Q: How can an antibody hold a mostly helical surface where acidic and basic side chains mingle with tryptophans? The target is a core-binding (CB) domain-containing protein from Pirellulaceae, possibly just one domain of it.

Target: MPTSLESLVTKYLRSGNPAQRTREEYLTTLRKWSRWDGAVPLEELGRKEIREFLDWVHEDAATRQGTNPGRTANKIRSHLRAALSWA

Starting antibody Fv: VH: QVQLQQSGAELVKPGASVKLSCTPSGFTFTDHHYQWVKQRPEQGLEWIGRIFPRFGRIKYDPKFQGKATITADTSSNTAYLQLSSLTSEDTAVYYCASLYLRPDSDELSQYWGQGTTVTVSS VL: DIEMTQSPSSLGVSVGEKVTMSCKSSQNLNDVYGILTALAWYQQKPGQSPKLLIYWASTRASGVPDRFTGTGSGTDFTLTISSVKAEDLAVYYCQQFYGSVSTFGAGTKLELK

In silico complex, binder last:
Amino acid sequence: MPTSLESLVTKYLRSGNPAQRTREEYLTTLRKWSRWDGAVPLEELGRKEIREFLDWVHEDAATRQGTNPGRTANKIRSHLRAALSWA
Amino acid sequence: QVQLQQSGAELVKPGASVKLSCTPSGFTFTDHHYQWVKQRPEQGLEWIGRIFPRFGRIKYDPKFQGKATITADTSSNTAYLQLSSLTSEDTAVYYCASLYLRPDSDELSQYWGQGTTVTVSS
Amino acid sequence: DIEMTQSPSSLGVSVGEKVTMSCKSSQNLNDVYGILTALAWYQQKPGQSPKLLIYWASTRASGVPDRFTGTGSGTDFTLTISSVKAEDLAVYYCQQFYGSVSTFGAGTKLELK
């Protein structure tokens, strides 16, 4: 099976059995990743790739009223860090 | 008015290289991905690769690795496709197409250039 | 690479007929939540650039007539034209954009009888 960020986060969520709201927040992060890039092997995923994704999300949020781009990006960063640290 | 203008037709000899260009207007160059698509006469579409100029992110179909080089120049707002070691198999129309997608929206915008004909003949 | 198989390779129809054509992928194109399916359909008329018809398997692109409908998920997809018009003479391609490497199907050529 390919080992991707998507499959990793899915396994992480299953292992922790988090509340529905928390699960939905992580899956929103995955949906944004899917719009950013396709299935990327985890061995190719590094700080640069994650930073570029977060910058993309941050910059988009900054074009809209009523958003906090830093908070949006930081929440997504925390989701990715939690899943990656678990692995 | 949104437009992707591609460079003009190329007539080249085997073994040479050619560099094709794709210049958008009507939107911010770095907000879009740019994909390159090959179509040989009377045949289907082949995806070559794409670039996201904001970050310099480039992906290739493995069968075009070594043949195609995709680049972008943010100072001229132009995406490029270079084809090397040309053979008759490279005779085709080459399209560029832009793609715009936002992190929190499913809405997708896509624009196609008019295509550039490359003819490889001796 | 994810292989995309289109069928039939060509088909003949009369104006007003309902047309369906198939696209199958070698891998599941759904995201893990099953909401987004990274599949697009294109129309290419003779001498023209491809035109996006459908994306995310079922979302109609801006300006595309209601007679064009995309359905399916996972690995099996269908493009339907509810009532063919003469202007629909074209080759139709599916494209997956799930993987980092995107691929097109070989196309279905629609011919008027």

A: It has to pair opposite charges and cover greasy patches without stranding polar groups. All structures and outcomes here are computed, not measured in a laboratory. Numbering runs sequentially along each chain, with antibody residues marked heavy or light. The starting Fv is the first working design.

Q: True or false: heavy Asp104Ile and Ser105Gly with light Val32Ile would favor binding.

A: False; predicted binding is much weaker. Heavy Asp104 forms a salt bridge with target Arg64, which isoleucine cannot make. Heavy Ser105 and light Val32 make backbone hydrogen bonds to target Arg35 and Glu6, respectively. The variant has no reliable pose, so its own contacts are unknown.

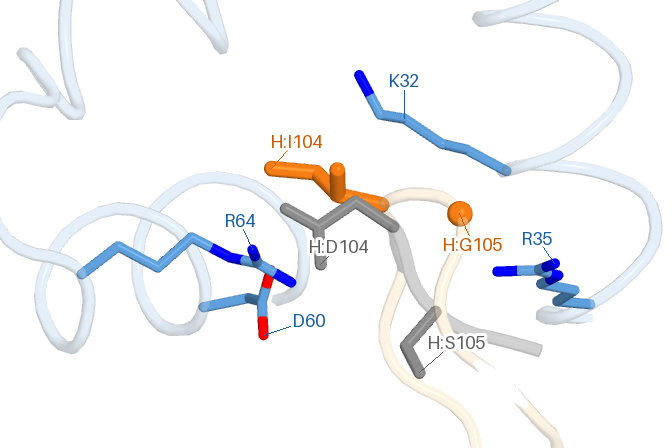
Heavy Asp104Ile and Ser105Gly by target Arg35, Asp60 and Arg64, with old side chains gray, new ones orange and target residues blue. Dashes in these pictures mark polar contacts in a single prediction; some don't hold up in repeat predictions, and the text doesn't count them.

Q: How does heavy Asp106Glu affect the favorability of binding?

A: It goes down in the prediction. Aspartate forms a salt bridge with target Arg35, whereas glutamate only grazes it, and light Leu36 loses contact with target Arg31. The charge is unchanged, so side-chain length probably matters here.

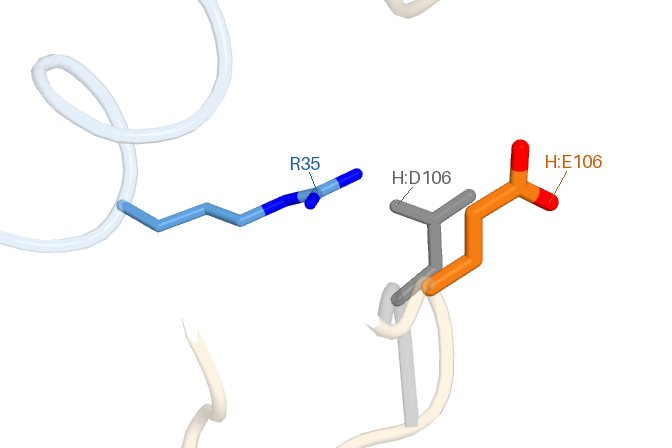
Heavy Asp106Glu by target Arg35.

Q: Tell me whether heavy Pro103Arg with light Val32Phe affects binding.

A: It seems to: modelled binding weakens greatly. Heavy Pro103 nestles against target Lys32, Trp56, Val57 and Asp60, and its backbone hydrogen-bonds to Arg35. Light Val32 rests on target Glu6 and Leu30. Both replacements are bulkier and may crowd these spots, though no dependable pose shows it.

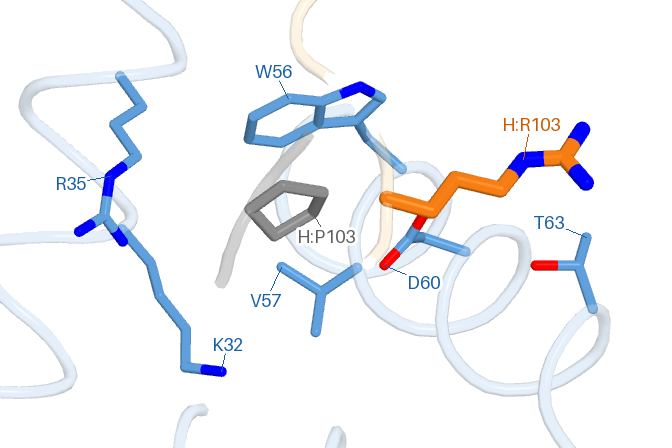
Heavy Pro103Arg, overlaid on the working design's pose, by target Lys32, Trp56, Val57 and Asp60.

Q: True or false: heavy Arg57Tyr, Leu101Ile and Pro103Tyr would improve binding.

A: False; the prediction is far worse, with the placement uncertain. Tyrosine cannot keep heavy Arg57's salt bridges to target Asp37 and Glu52. The compact proline also goes, and heavy Leu101, which lies against target Arg35, changes shape. Any of these could contribute.

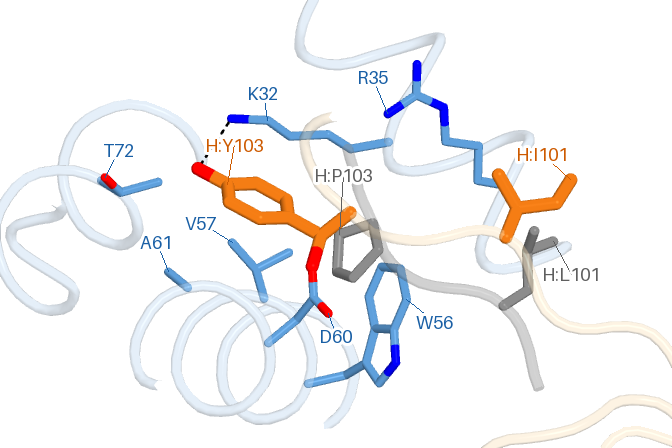
Heavy Pro103Tyr and Leu101Ile by target Lys32, Arg35, Trp56 and Asp60.

Q: What happens to the favorability of binding with light Leu36Tyr?

A: It is predicted to stay about the same. Both side chains lie against target Arg31, so this spot seems to accept either an aliphatic or an aromatic surface. The working design keeps leucine.

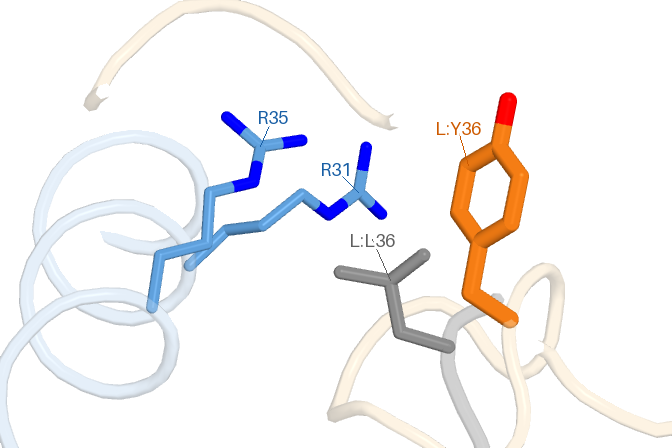
Light Leu36Tyr by target Arg31 and Arg35.

Q: Does heavy Phe52Val with light Tyr33Phe and Gly99Thr affect binding?

A: Apparently so: predicted binding falls sharply, and no pose is trustworthy. Heavy Phe52 covers target Trp36 and Trp56, which valine may be too small to do. Light Tyr33, against target Leu27 and Arg31, loses its hydroxyl, while light Gly99 gains a side chain near target Gly38 and Ala39.

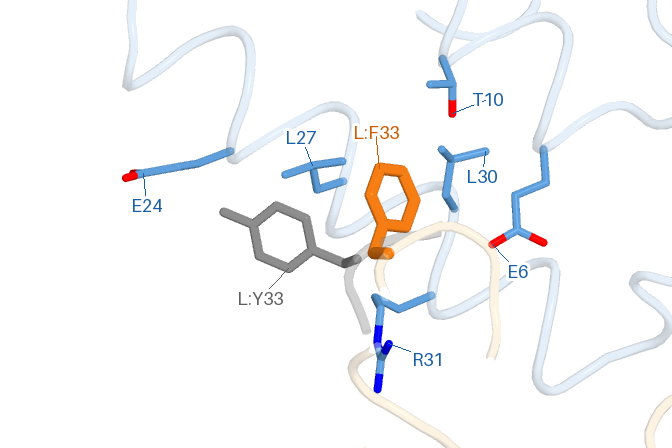
Light Tyr33Phe by target Leu27, Leu30 and Arg31.

Q: True or false: heavy Arg50His, Phe55Leu and Pro103Arg would favor binding.

A: False; they strongly disfavor it in the model, leaving the pose unresolved. Mostly neutral histidine is a poor stand-in for heavy Arg50's salt bridge to target Asp37. Leucine lacks the ring that heavy Phe55 lays against target Trp36, Glu52, Asp55 and Trp56, and the proline is lost again.

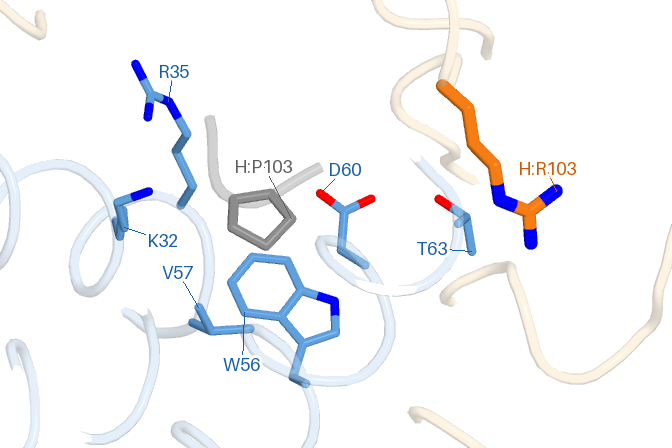
Heavy Pro103Arg, superposed on the working design's pose, by target Lys32, Arg35, Trp56 and Asp60.

Q: How does favorability respond to heavy Tyr100Ala?

A: It drops in the prediction. Neither side chain touches the target steadily, so direct contacts do not explain this. However, heavy Phe52 loses target Trp56, and light Tyr98 loses its backbone hydrogen bond with target Ala39, although light Tyr33 gains target Leu30. The tyrosine may support the binding loops.

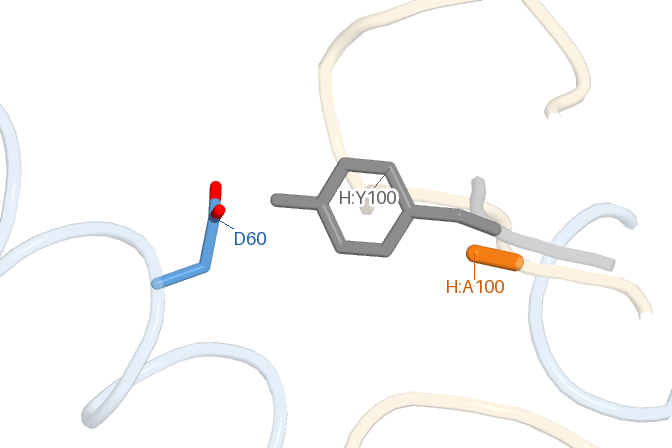
Heavy Tyr100Ala with target Asp60.

Q: Tell me whether heavy Pro103Ala with light Val32Asp changes binding.

A: It seems to: computed binding is far weaker, with no settled pose. Alanine offers less surface and rigidity than proline, and aspartate would put a negative charge beside target Glu6. Either could be responsible.

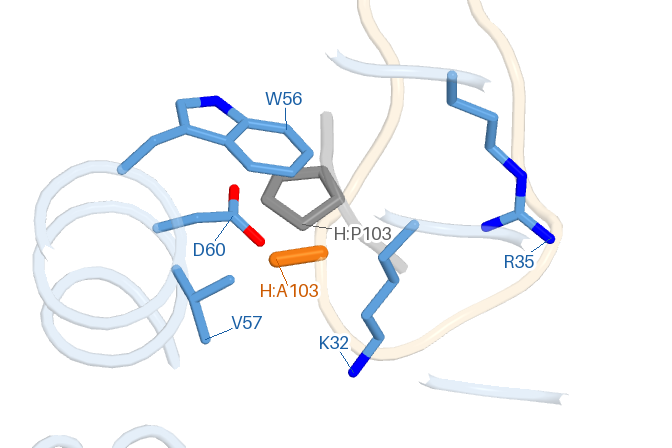
Heavy Pro103Ala by target Lys32, Trp56, Val57 and Asp60.

Q: True or false: heavy Arg102Ile with light Val32Ala would help binding.

A: False; a large loss is predicted. Heavy Arg102 sits near the like charge of target Arg64 but forms a salt bridge with target Asp60, which isoleucine forfeits. Alanine trims the side chain facing target Glu6 and Leu30. The variant cannot be placed reliably, and the two effects remain entangled.

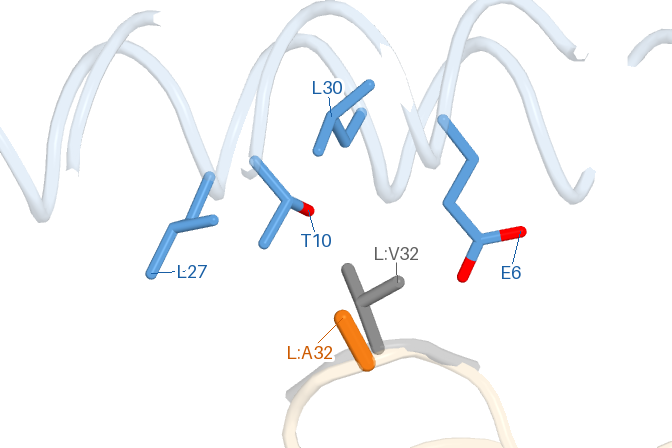
Light Val32Ala, laid onto the working design's pose, by target Glu6 and Leu30.

Q: How is favorability affected by heavy Asp106Met with light Val32Thr and Leu36Ile?

A: It falls steeply in the model, and the pose is doubtful. Methionine removes the charge that pairs with target Arg35, a plausible cost. The light substitutions also add polarity near target Leu30 and alter the branching against target Arg31.

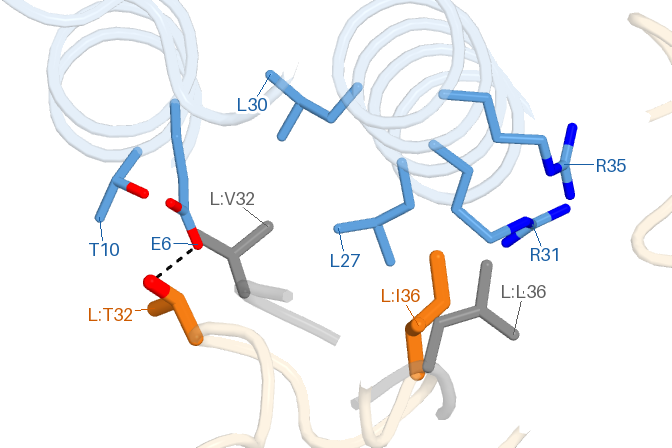
Light Val32Thr and Leu36Ile by target Glu6, Leu30 and Arg31.

Q: Do heavy Phe55Tyr, Asp104Glu and Leu108Glu affect binding?

A: They seem to: predicted binding weakens greatly, without a credible pose. Tyrosine adds a hydroxyl near target Glu52 and Asp55. Glutamate lengthens the acid between target Arg64 and the repelling Asp60. Heavy Leu108 has no steady target contact, so a charge there might act through the loop.

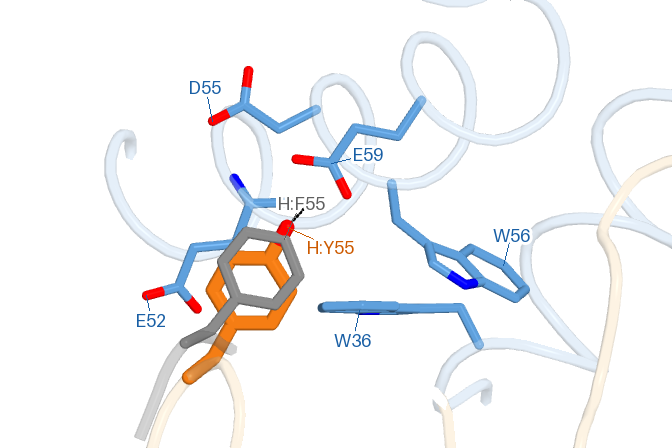
Heavy Phe55Tyr by target Trp36, Glu52, Asp55 and Trp56.

Q: True or false: heavy Arg54His and Asp106Thr with light Tyr33Arg would favor binding.

A: False; they are predicted to disfavor it. Heavy Arg54 and Asp106 would give up salt bridges to target Glu59 and Arg35, respectively, and the new arginine could repel target Arg31. These are inferences, since the pose is uncertain.

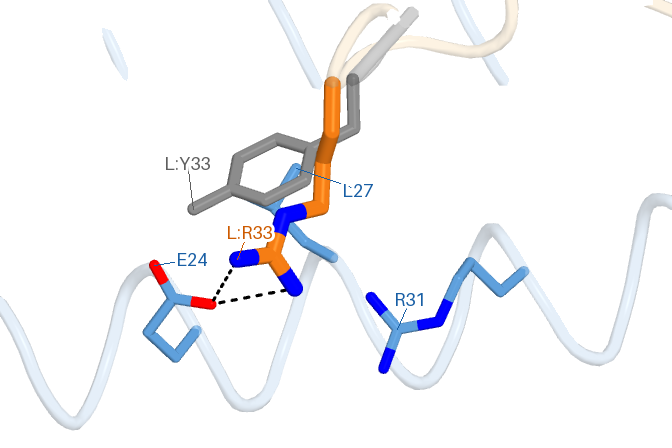
Light Tyr33Arg by target Glu24, Leu27 and Arg31.

Q: Which way does favorability move with heavy Phe55Val and Asp104Gln plus light Ile35Ser?

A: Down, according to the prediction, which finds no firm placement. Valine removes a ring from the target's tryptophans, and glutamine removes the charge facing target Arg64. Light Ile35 only brushes target Arg31, so it has less direct contact to lose.

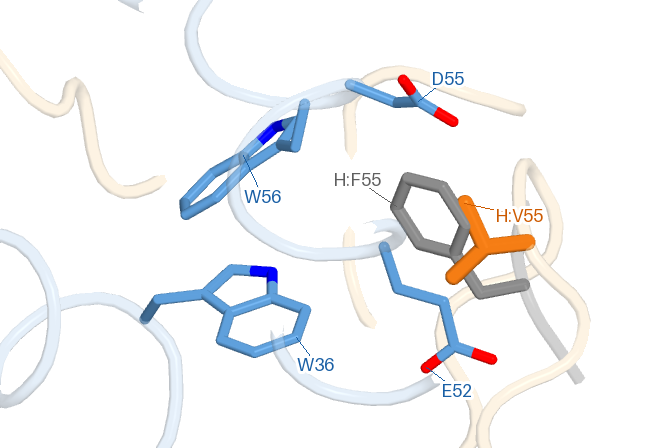
Heavy Phe55Val by target Trp36, Glu52, Asp55 and Trp56.

Q: Tell me whether heavy Arg57Tyr with light Ile35Leu and Gly99Lys affects binding.

A: It seems to: modelled binding weakens, and the new contacts are unclear. Heavy Arg57's bridges to target Asp37 and Glu52 are again the likely loss, though both light positions, at the edge of the interface, could contribute.

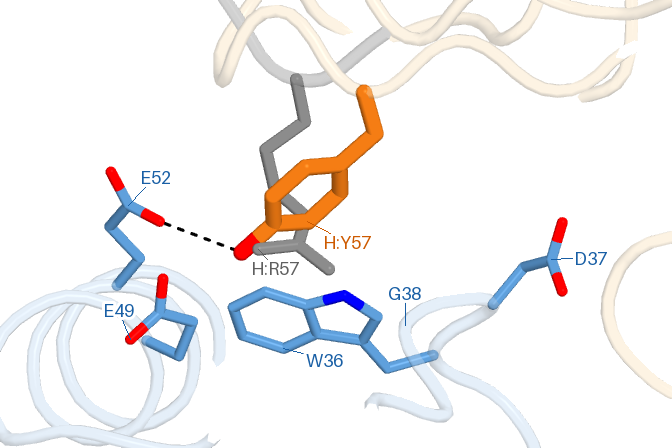
Heavy Arg57Tyr by target Trp36, Asp37 and Glu52.

Q: True or false: light Val32Ala and Tyr33Ser would favor binding.

A: True, as predicted, and this becomes the working design. Light Ala32 still touches target Glu6 but loses the backbone hydrogen bond and the contact with target Leu30. Light Ser33 keeps tyrosine's partners, target Leu27 and Arg31. The contacts do not explain the gain; smaller side chains may let the loop settle more easily. Since the same alanine fared badly alongside heavy Arg102Ile, suspicion for that loss shifts toward the missing arginine, unless the serine compensates here.

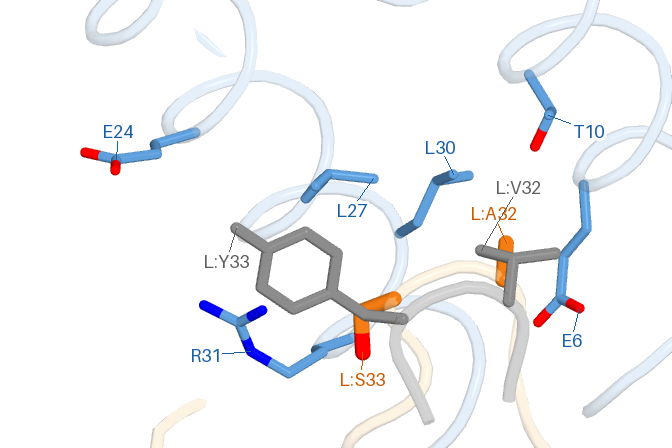
Light Val32Ala and Tyr33Ser by target Glu6, Leu27, Leu30 and Arg31.

Q: How is favorability affected by heavy Leu101Lys with light Asp31Gly and Ser102Leu?

A: It goes up in the prediction, and all three are carried forward. Heavy Lys101 lies against target Arg35 as leucine does, and adds hydrogen bonds to the backbone of target Arg35 and Trp36, whose carbonyls suit an amine. Light Asp31 touches target Ser34, whereas glycine just skims target Glu6. Light position 102 makes no steady contact either way.

Elsewhere, heavy Asp106 gains a salt bridge to target Arg31, light Ser33 leaves that arginine, light Ala32 shifts from target Glu6 to Ser7, and light Ile35 reaches target Leu30. No single substitution can take the credit.

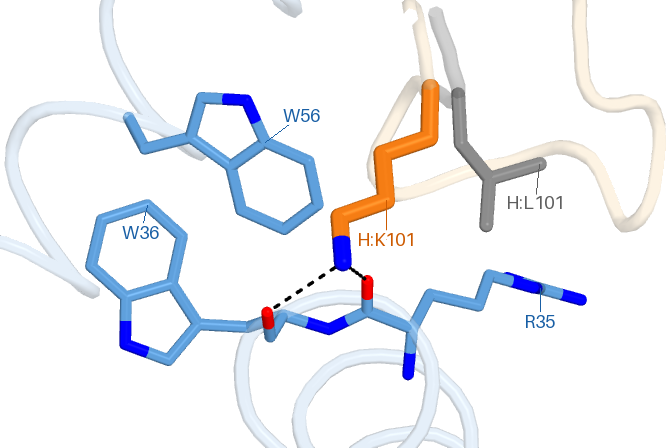
Heavy Leu101Lys by target Arg35, Trp36 and Trp56.

Q: Tell me whether heavy His33Phe affects binding.

A: It seems to: predicted binding improves, and the substitution is kept. Histidine makes no steady contact, while phenylalanine rests against target Trp36 and Asp37. Its larger, greasier ring probably extends the aromatic cover of that tryptophan. Heavy Arg57 fits less closely against target Glu52 but retains the salt bridge.

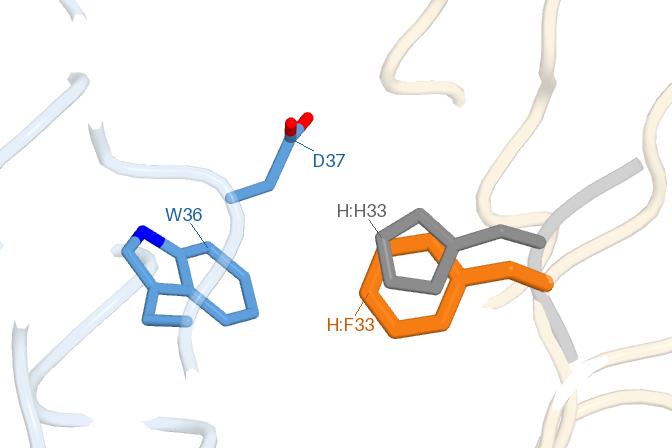
Heavy His33Phe by target Trp36 and Asp37.

Q: Which design is best overall?

A: This last one, carrying heavy His33Phe and Leu101Lys with light Asp31Gly, Val32Ala, Tyr33Ser and Ser102Leu. It is predicted to bind far better than the start, with moderate confidence in the interface.

Final Fv: VH: QVQLQQSGAELVKPGASVKLSCTPSGFTFTDHFYQWVKQRPEQGLEWIGRIFPRFGRIKYDPKFQGKATITADTSSNTAYLQLSSLTSEDTAVYYCASLYKRPDSDELSQYWGQGTTVTVSS VL: DIEMTQSPSSLGVSVGEKVTMSCKSSQNLNGASGILTALAWYQQKPGQSPKLLIYWASTRASGVPDRFTGTGSGTDFTLTISSVKAEDLAVYYCQQFYGSVLTFGAGTKLELK

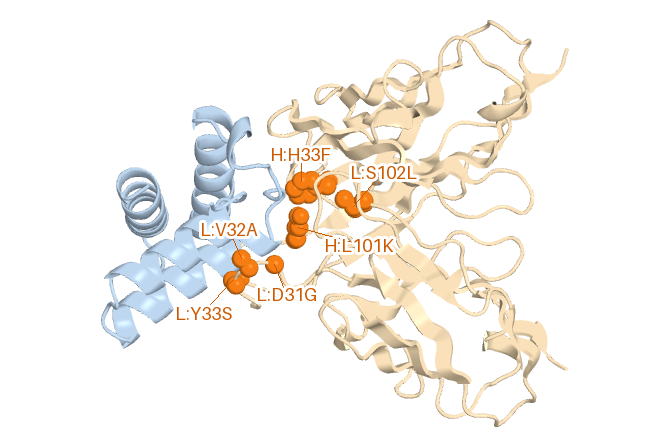
The whole final complex, with the target pale blue, the antibody pale orange and side chains that differ from the start as orange spheres.

Q: What does this target want from a binder?

A: The predictions favor aromatic cover of target Trp36 and Trp56, from phenylalanines at heavy 33, 52 and 55, with compact heavy Pro103 alongside. Around that patch they favor matched charges: heavy Arg50, Arg54, Arg57 and Arg102 for target Asp37, Glu52, Glu59 and Asp60, and heavy Asp104 and Asp106 for target Arg31, Lys32, Arg35 and Arg64. The best model also has heavy Lys101 reaching the target backbone, small residues at light 31 to 33, and light Ile35 against target Leu27 and Leu30.

They argue against lengthening heavy Asp106 or cutting heavy Tyr100 down to alanine, each of which hurts on its own. Replacing the proline, altering heavy Phe52 or Phe55, or removing salt bridges also looks unfavorable, though that evidence comes only from combined substitutions.